A nanobody against a feather star neuroglobin-like protein

The starting design is a 120-residue nanobody (VHH) modelled against a neuroglobin-like protein from Comatulida, possibly one domain of a longer chain.

Target sequence: MTLPTPEEKNLVQTSWKCLVDRDALGSTGVCMFSRLFTQHPEFLGLFPFGDLGLPMEELKIHSKFVYHANSVIKMVGVAVNGLDDVAPMAKKLESLGKRHKKYKAKPEYFEAVGEALIFALCEAVGETFDEKHKAAWGVVFAVVVATMKKGLQSAN

Starting design: QVQLQESGGGLVQPGGSLRLSCAASGSTSGLVRMGWYRQDPGKGRELVALITRRGNIFYAGSVKGRFTISRDNAKNTVYLEMSSLKPEDTAVYYCNAGSRVGPREFNQFWGQGTQVTVSS

Modelled complex:
Amino acid sequence: MTLPTPEEKNLVQTSWKCLVDRDALGSTGVCMFSRLFTQHPEFLGLFPFGDLGLPMEELKIHSKFVYHANSVIKMVGVAVNGLDDVAPMAKKLESLGKRHKKYKAKPEYFEAVGEALIFALCEAVGETFDEKHKAAWGVVFAVVVATMKKGLQSAN
Amino acid sequence: QVQLQESGGGLVQPGGSLRLSCAASGSTSGLVRMGWYRQDPGKGRELVALITRRGNIFYAGSVKGRFTISRDNAKNTVYLEMSSLKPEDTAVYYCNAGSRVGPREFNQFWGQGTQVTVSS
């Protein structure tokens, strides 16, 4: 497991602060989920709102869609805010993994979420979100996924 | 195959209420959602409300707050309680049910329709 370097932590923390300062976390979460289901429609059936069969423009304003997108953004916030204190962060993320045990039949789900998250961050931050930012977020999210997978395993 | 039978349509004055029902029969175990569409003369069908087997609900903006969809899974029946009816709610209402055949693809089944007319 590769831990983030000080530079990688700083890139993640500053890009996250940019979103917080712009009040853009909610729209970033919706953007992320929209990207996720556009690129990976096979995950729609994991969610009760996915059986509605709505066009994305109607789906992305549905209360359950927004709720779950916000849940993922909260999880990302836990990880970012805990980059300098990994043990409490890991405990919180393992607990979140237990609550997401219904996704264990689709282990690739979290990796697809990471790809969609990086896309949404790039859209929300804009021109300053370069290849170094993408790489840094990739490292941090890999730690998040590994930690949540431990929680999924312990829930069985 | 799935057969859908609607009932409960009719003539009502503005502000009135109606209750539609739709019973599904046949090979119903694969259905993941049911609901209602409506069609004005000379227009295409528009989605009114859907309810999934797992209880997620969608309402079109034009009916939200006035219509209530519910289902009885044991009877494979869906209901639409329509209140505060307006002349623009006049349409043929079609029951619709869907089974998933792909990530975004559903087989759809349709009832024959029931007329709702809101007129003073």

Residues are numbered sequentially along each chain, with no antibody numbering scheme. The nanobody sits on a largely helical stretch of the target. Binder R54 (CDR2) and R100 (CDR3) form salt bridges with target D51, which binder V32 and F106 also touch. Binder R33, L50 and T52 meet target L52, N56 lies against target P48, and F58 against target L54 and E58. In CDR3, P103 and R104 reach target P41.

Every structure and binding verdict here comes from computation, not from experiment. Each round makes swaps in the binder and is compared with the parent, the best design so far.

1. Q: What does R54Y+N56L+R100Y do to the starting design?

A: It gives a far poorer predicted binder. The variant cannot be placed reliably, so its contacts are unknown. Tyrosine cannot replace either arginine's salt bridge to target D51, a plausible cause, but the leucine beside target P48 arrives at the same time and no swap can be singled out.

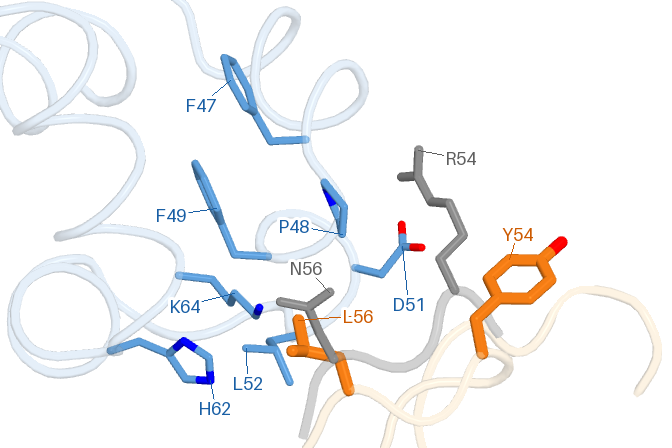
Binder N56L and R54Y near target P48, F49 and D51, with old side chains gray, new ones orange and target residues blue. These views use one predicted model apiece and draw its polar contacts as dashes; a bond that most other predictions lack is treated as absent in the text.

2. Q: How does R104W fare?

A: It comes out far behind in the prediction. Binder R104 hydrogen-bonds to the backbone of target F37 and T38 and rests against P41. Tryptophan is rigid and has less hydrogen-bonding capacity, and it may not fit the loop as it stands. With no dependable model of the complex, that remains a guess.

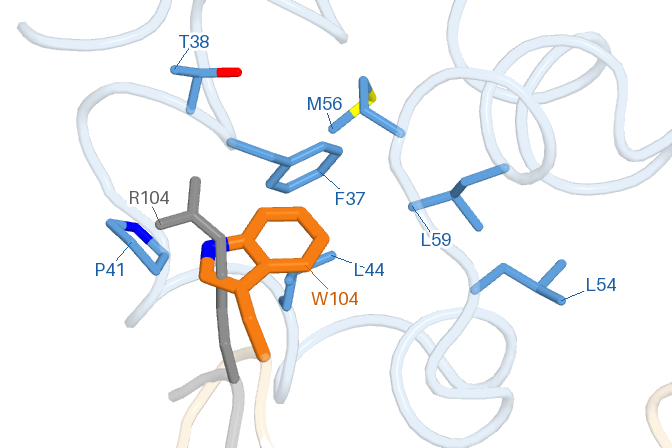
Binder R104W with target F37, T38 and P41.

3. Q: What follows from R54G?

A: The modelled interaction gets much weaker, and no binding position is found with confidence. Glycine removes a side chain that hydrogen-bonds to the backbone of target G45 and F47, covers P48 and pairs with D51. This single swap suggests that binder R54 is an anchor.

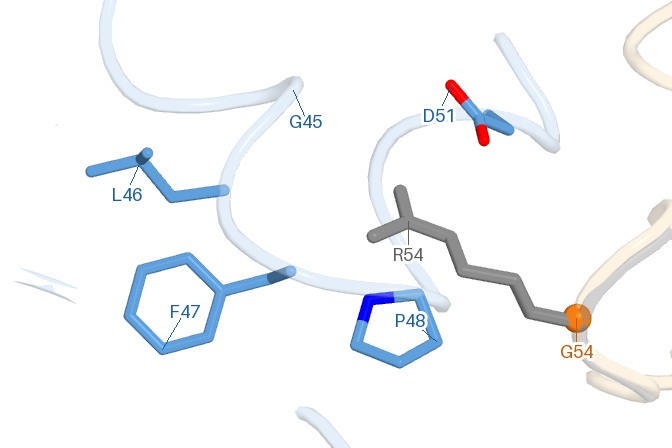
Binder R54G, laid onto the parent's pose, with target G45, F47, P48 and D51.

4. Q: How does N56D+P103G+R104W compare?

A: It is a better predicted binder and becomes the parent. Binder W104 trades arginine's backbone hydrogen bonds for a hydrophobic patch of target F37, P41, L44, M56 and L59, which suits a large ring. G103 only grazes target P41 and L44, where proline lay against P41 and E42. Binder D56 extends beyond target P48 to F49, H62 and K64, hydrogen-bonding to H62 and the F49 backbone. Elsewhere, binder R33 and R54 gain hydrogen bonds to the target backbone, while I57 loses its bond to target H62.

Since R104W alone does badly, its effect depends on its companions. Glycine may free the loop to seat the ring, but its share cannot be separated from that of D56.

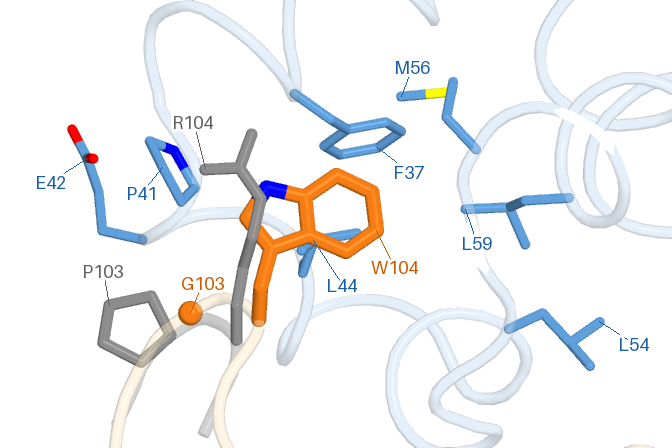
Binder R104W and P103G with target F37, P41, L44, M56 and L59.

5. Q: What is the effect of R33A?

A: The variant is far inferior by the score. Binder R33, in CDR1, lies against target L52 and hydrogen-bonds to the backbone of D51 and L52, whereas alanine scarcely reaches D51. Binder I57 regains its bond to target H62 as D56 loses packing there. The position seems to need arginine's reach and hydrogen-bond donors.

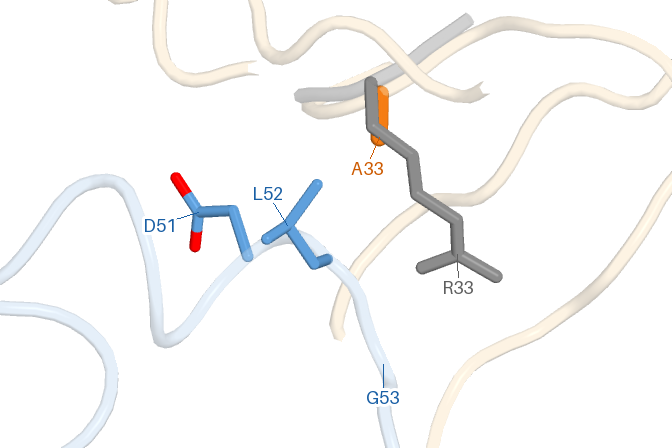
Binder R33A with target D51, L52 and G53.

6. Q: Where does R33P+R54F+G103L land?

A: It lands far behind in the prediction, with no trustworthy placement. Proline and phenylalanine cannot reproduce the arginines' hydrogen bonds or R54's salt bridge to target D51, and leucine adds bulk beside binder W104. Rounds 3 and 5 make the arginine losses the likely causes.

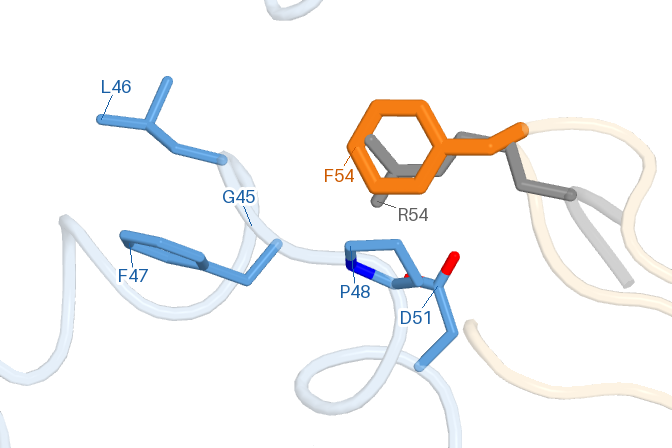
Binder R54F with target G45, L46, F47, P48 and D51.

7. Q: What happens with R100V?

A: The result is a much poorer predicted binder whose position is uncertain. Binder R100 hydrogen-bonds to the backbone of target G50 and pairs with D51. Short, nonpolar valine can do neither, which suggests that this site also needs a long polar side chain.

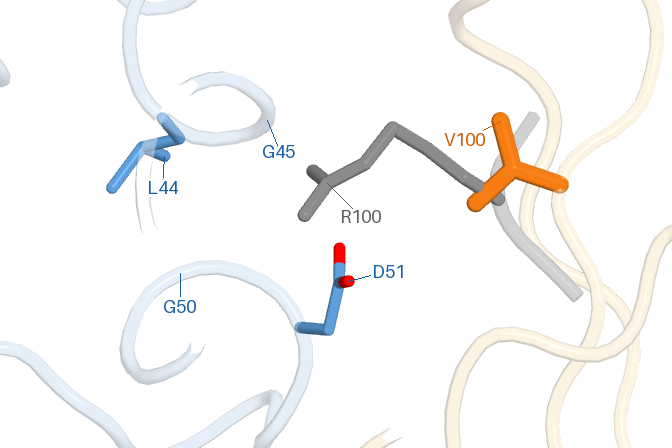
Binder R100V, laid onto the parent's pose, with target G50 and D51.

8. Q: What does T52G do?

A: The modelled interaction gets stronger, and the swap is carried forward. Binder T52 sits against target D51 and L52, which glycine hardly contacts. Binder D56 now reaches target L52 and binder F58 settles against target E58, although R33 gives up its bond to the D51 backbone. Removing the branched side chain may let CDR2 fit more closely.

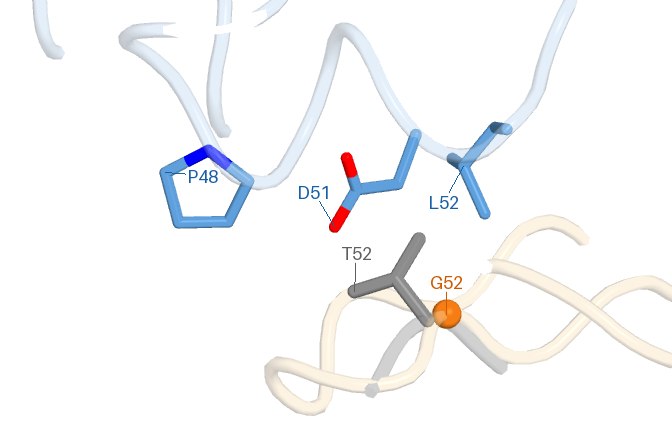
Binder T52G with target P48, D51 and L52.

9. Q: How does D56E fare?

A: It comes out level in the prediction, so the parent stays. The longer acid keeps the same packing and the hydrogen bond to target H62. It loses the bond to the F49 backbone and gains a salt bridge with target K64, changes that may roughly cancel.

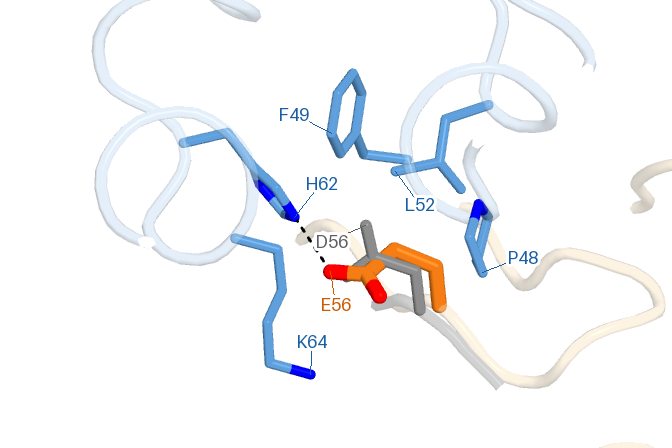
Binder D56E with target F49, H62 and K64.

10. Q: What comes of I51F?

A: By the score it is far inferior, and the complex cannot be modelled with confidence. Binder I51 only brushes target L52, so the contacts do not explain the drop. This position usually faces into the nanobody's core, where a larger ring might distort CDR2.

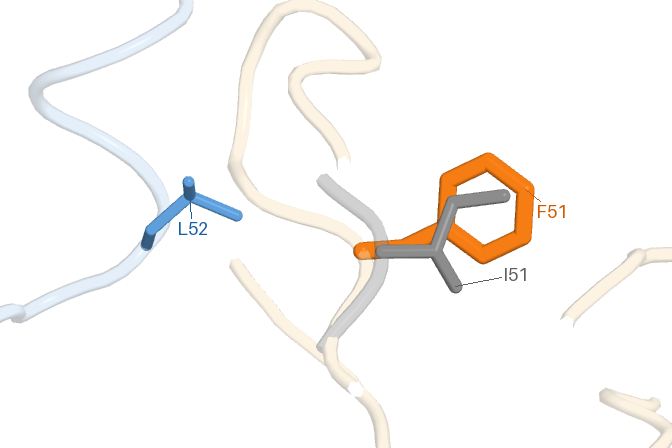
Binder I51F, laid onto the parent's pose, with target L52.

11. Q: How does L50D+I57F+F106Y compare?

A: It is a far poorer predicted binder, with no reliable pose to inspect. Aspartate puts a charge where binder L50 meets the nonpolar target L52. Phenylalanine enlarges a residue at the fringe of target L52 and H62, and tyrosine adds a hydroxyl to the ring against target D51 and G53. Any of these could contribute.

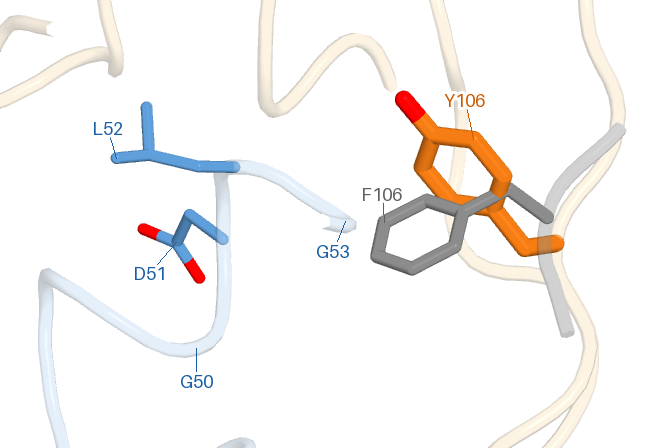
Binder F106Y, laid onto the parent's pose, with target G50, D51, L52 and G53.

12. Q: What does R54L+D56E+F58Y give?

A: The modelled interaction gets weaker. Binder L54 keeps the contact with target P48 but loses arginine's backbone bonds and salt bridge. E56 now touches only target P48 and L52. New hydrogen bonds, from binder Y58 to target E58 and from binder I57 to target H62, do not make up the difference. D56E alone is neutral, so R54L is the leading suspect, though F58Y is not tested separately.

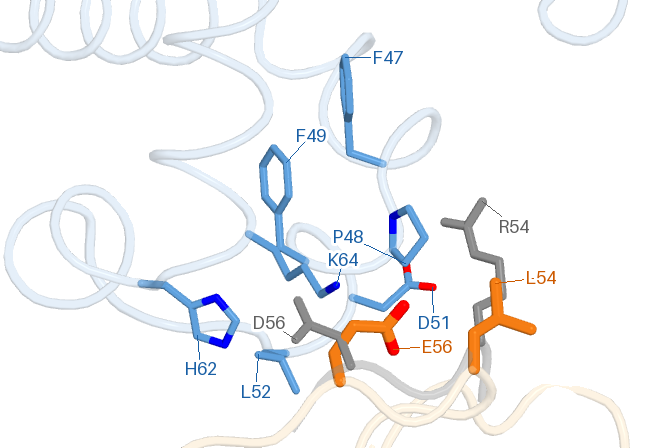
Binder D56E and R54L with target P48, D51, L52 and H62.

13. Q: What is the result of V32L+G103L+W104M?

A: It comes out behind in the prediction. Binder L32 touches target D51 as valine does, and L103 meets target E42. M104 retains only target P41, giving up the rest of the hydrophobic patch and a hydrogen bond that the parent's W104 makes to the F37 backbone. Binder R100 also loses its salt bridge, and D56 and F58 lose some packing. The vacated patch is a likely cause, but the swaps are not isolated.

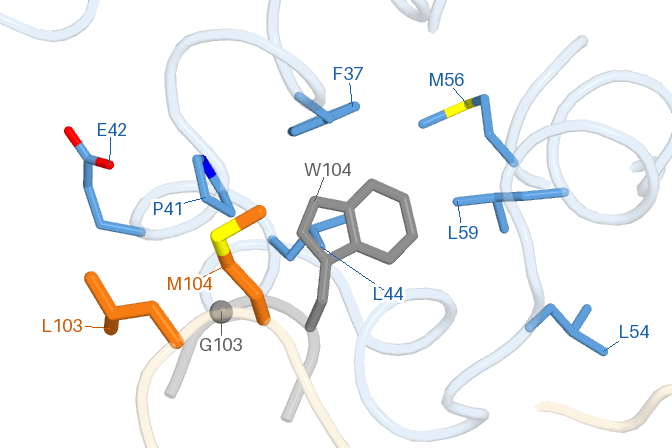
Binder W104M and G103L with target F37, P41, E42, L44, M56 and L59.

14. Q: How does L50P+R54N+R100G fare?

A: The modelled interaction gets far weaker, and no convincing placement emerges. Both arginines that pair with target D51 are gone, and proline may disrupt the binder strand facing target L52. The outcome agrees with rounds 3 and 7 without showing which swap costs most.

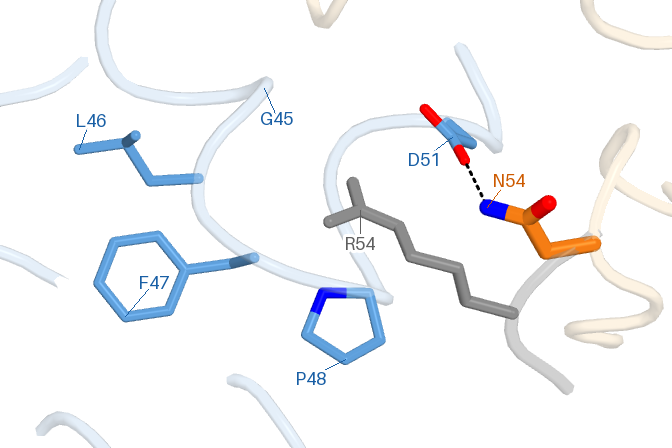
Binder R54N with target G45, F47, P48 and D51.

15. Q: What does D56M do?

A: It is about as good a predicted binder as the parent, which is kept. Methionine lies against target P48, F49, L52 and K64 but makes neither of aspartate's hydrogen bonds. Binder I57 recovers its backbone bond to target H62, while R100 loses its salt bridge. Filling this space may matter more than charge, and R100 may contribute more than its ion pair.

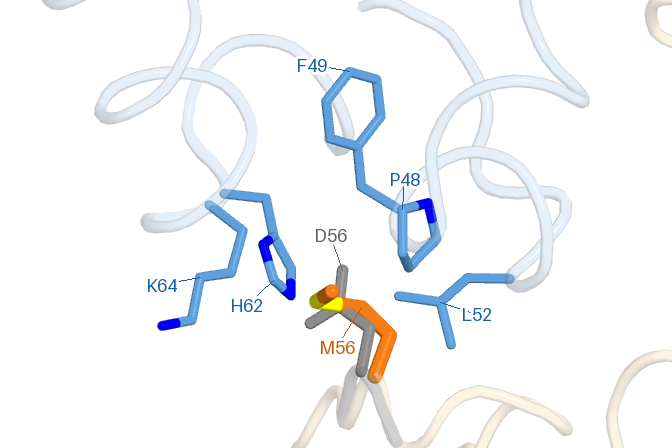
Binder D56M with target P48, F49, L52, H62 and K64.

The best design overall is that of round 8, carrying T52G+N56D+P103G+R104W. It is a far better predicted binder than the start, and its interface is modelled with moderate confidence.

Final design: QVQLQESGGGLVQPGGSLRLSCAASGSTSGLVRMGWYRQDPGKGRELVALIGRRGDIFYAGSVKGRFTISRDNAKNTVYLEMSSLKPEDTAVYYCNAGSRVGGWEFNQFWGQGTQVTVSS

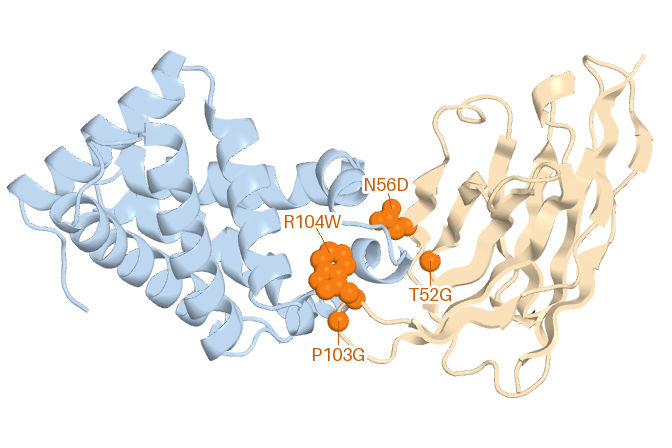
The final complex, with the target pale blue, the binder pale orange and side chains that differ from the start as orange spheres.

The predictions favor a binder that surrounds target G50, D51 and L52 with arginines at binder positions 33, 54 and 100. R54 and R100 supply positive charge and hydrogen bonds to the target backbone, and R33 lies against target L52. Every variant replacing one of them falls behind.

They also favor tryptophan at binder 104 for the hydrophobic patch around target F37 and L44, though only in designs that also carry G103 and the change at 56. Glycine is preferred to threonine at binder 52. Binder 56, facing target P48, F49 and K64, accepts aspartate, glutamate or methionine about equally. Binder V32, L50, F58 and F106 complete the interface with nonpolar contacts, but are changed only in combinations, so their requirements are less certain. The predictions argue against short or nonpolar replacements for the arginines, phenylalanine at binder 51, and introducing W104 on its own.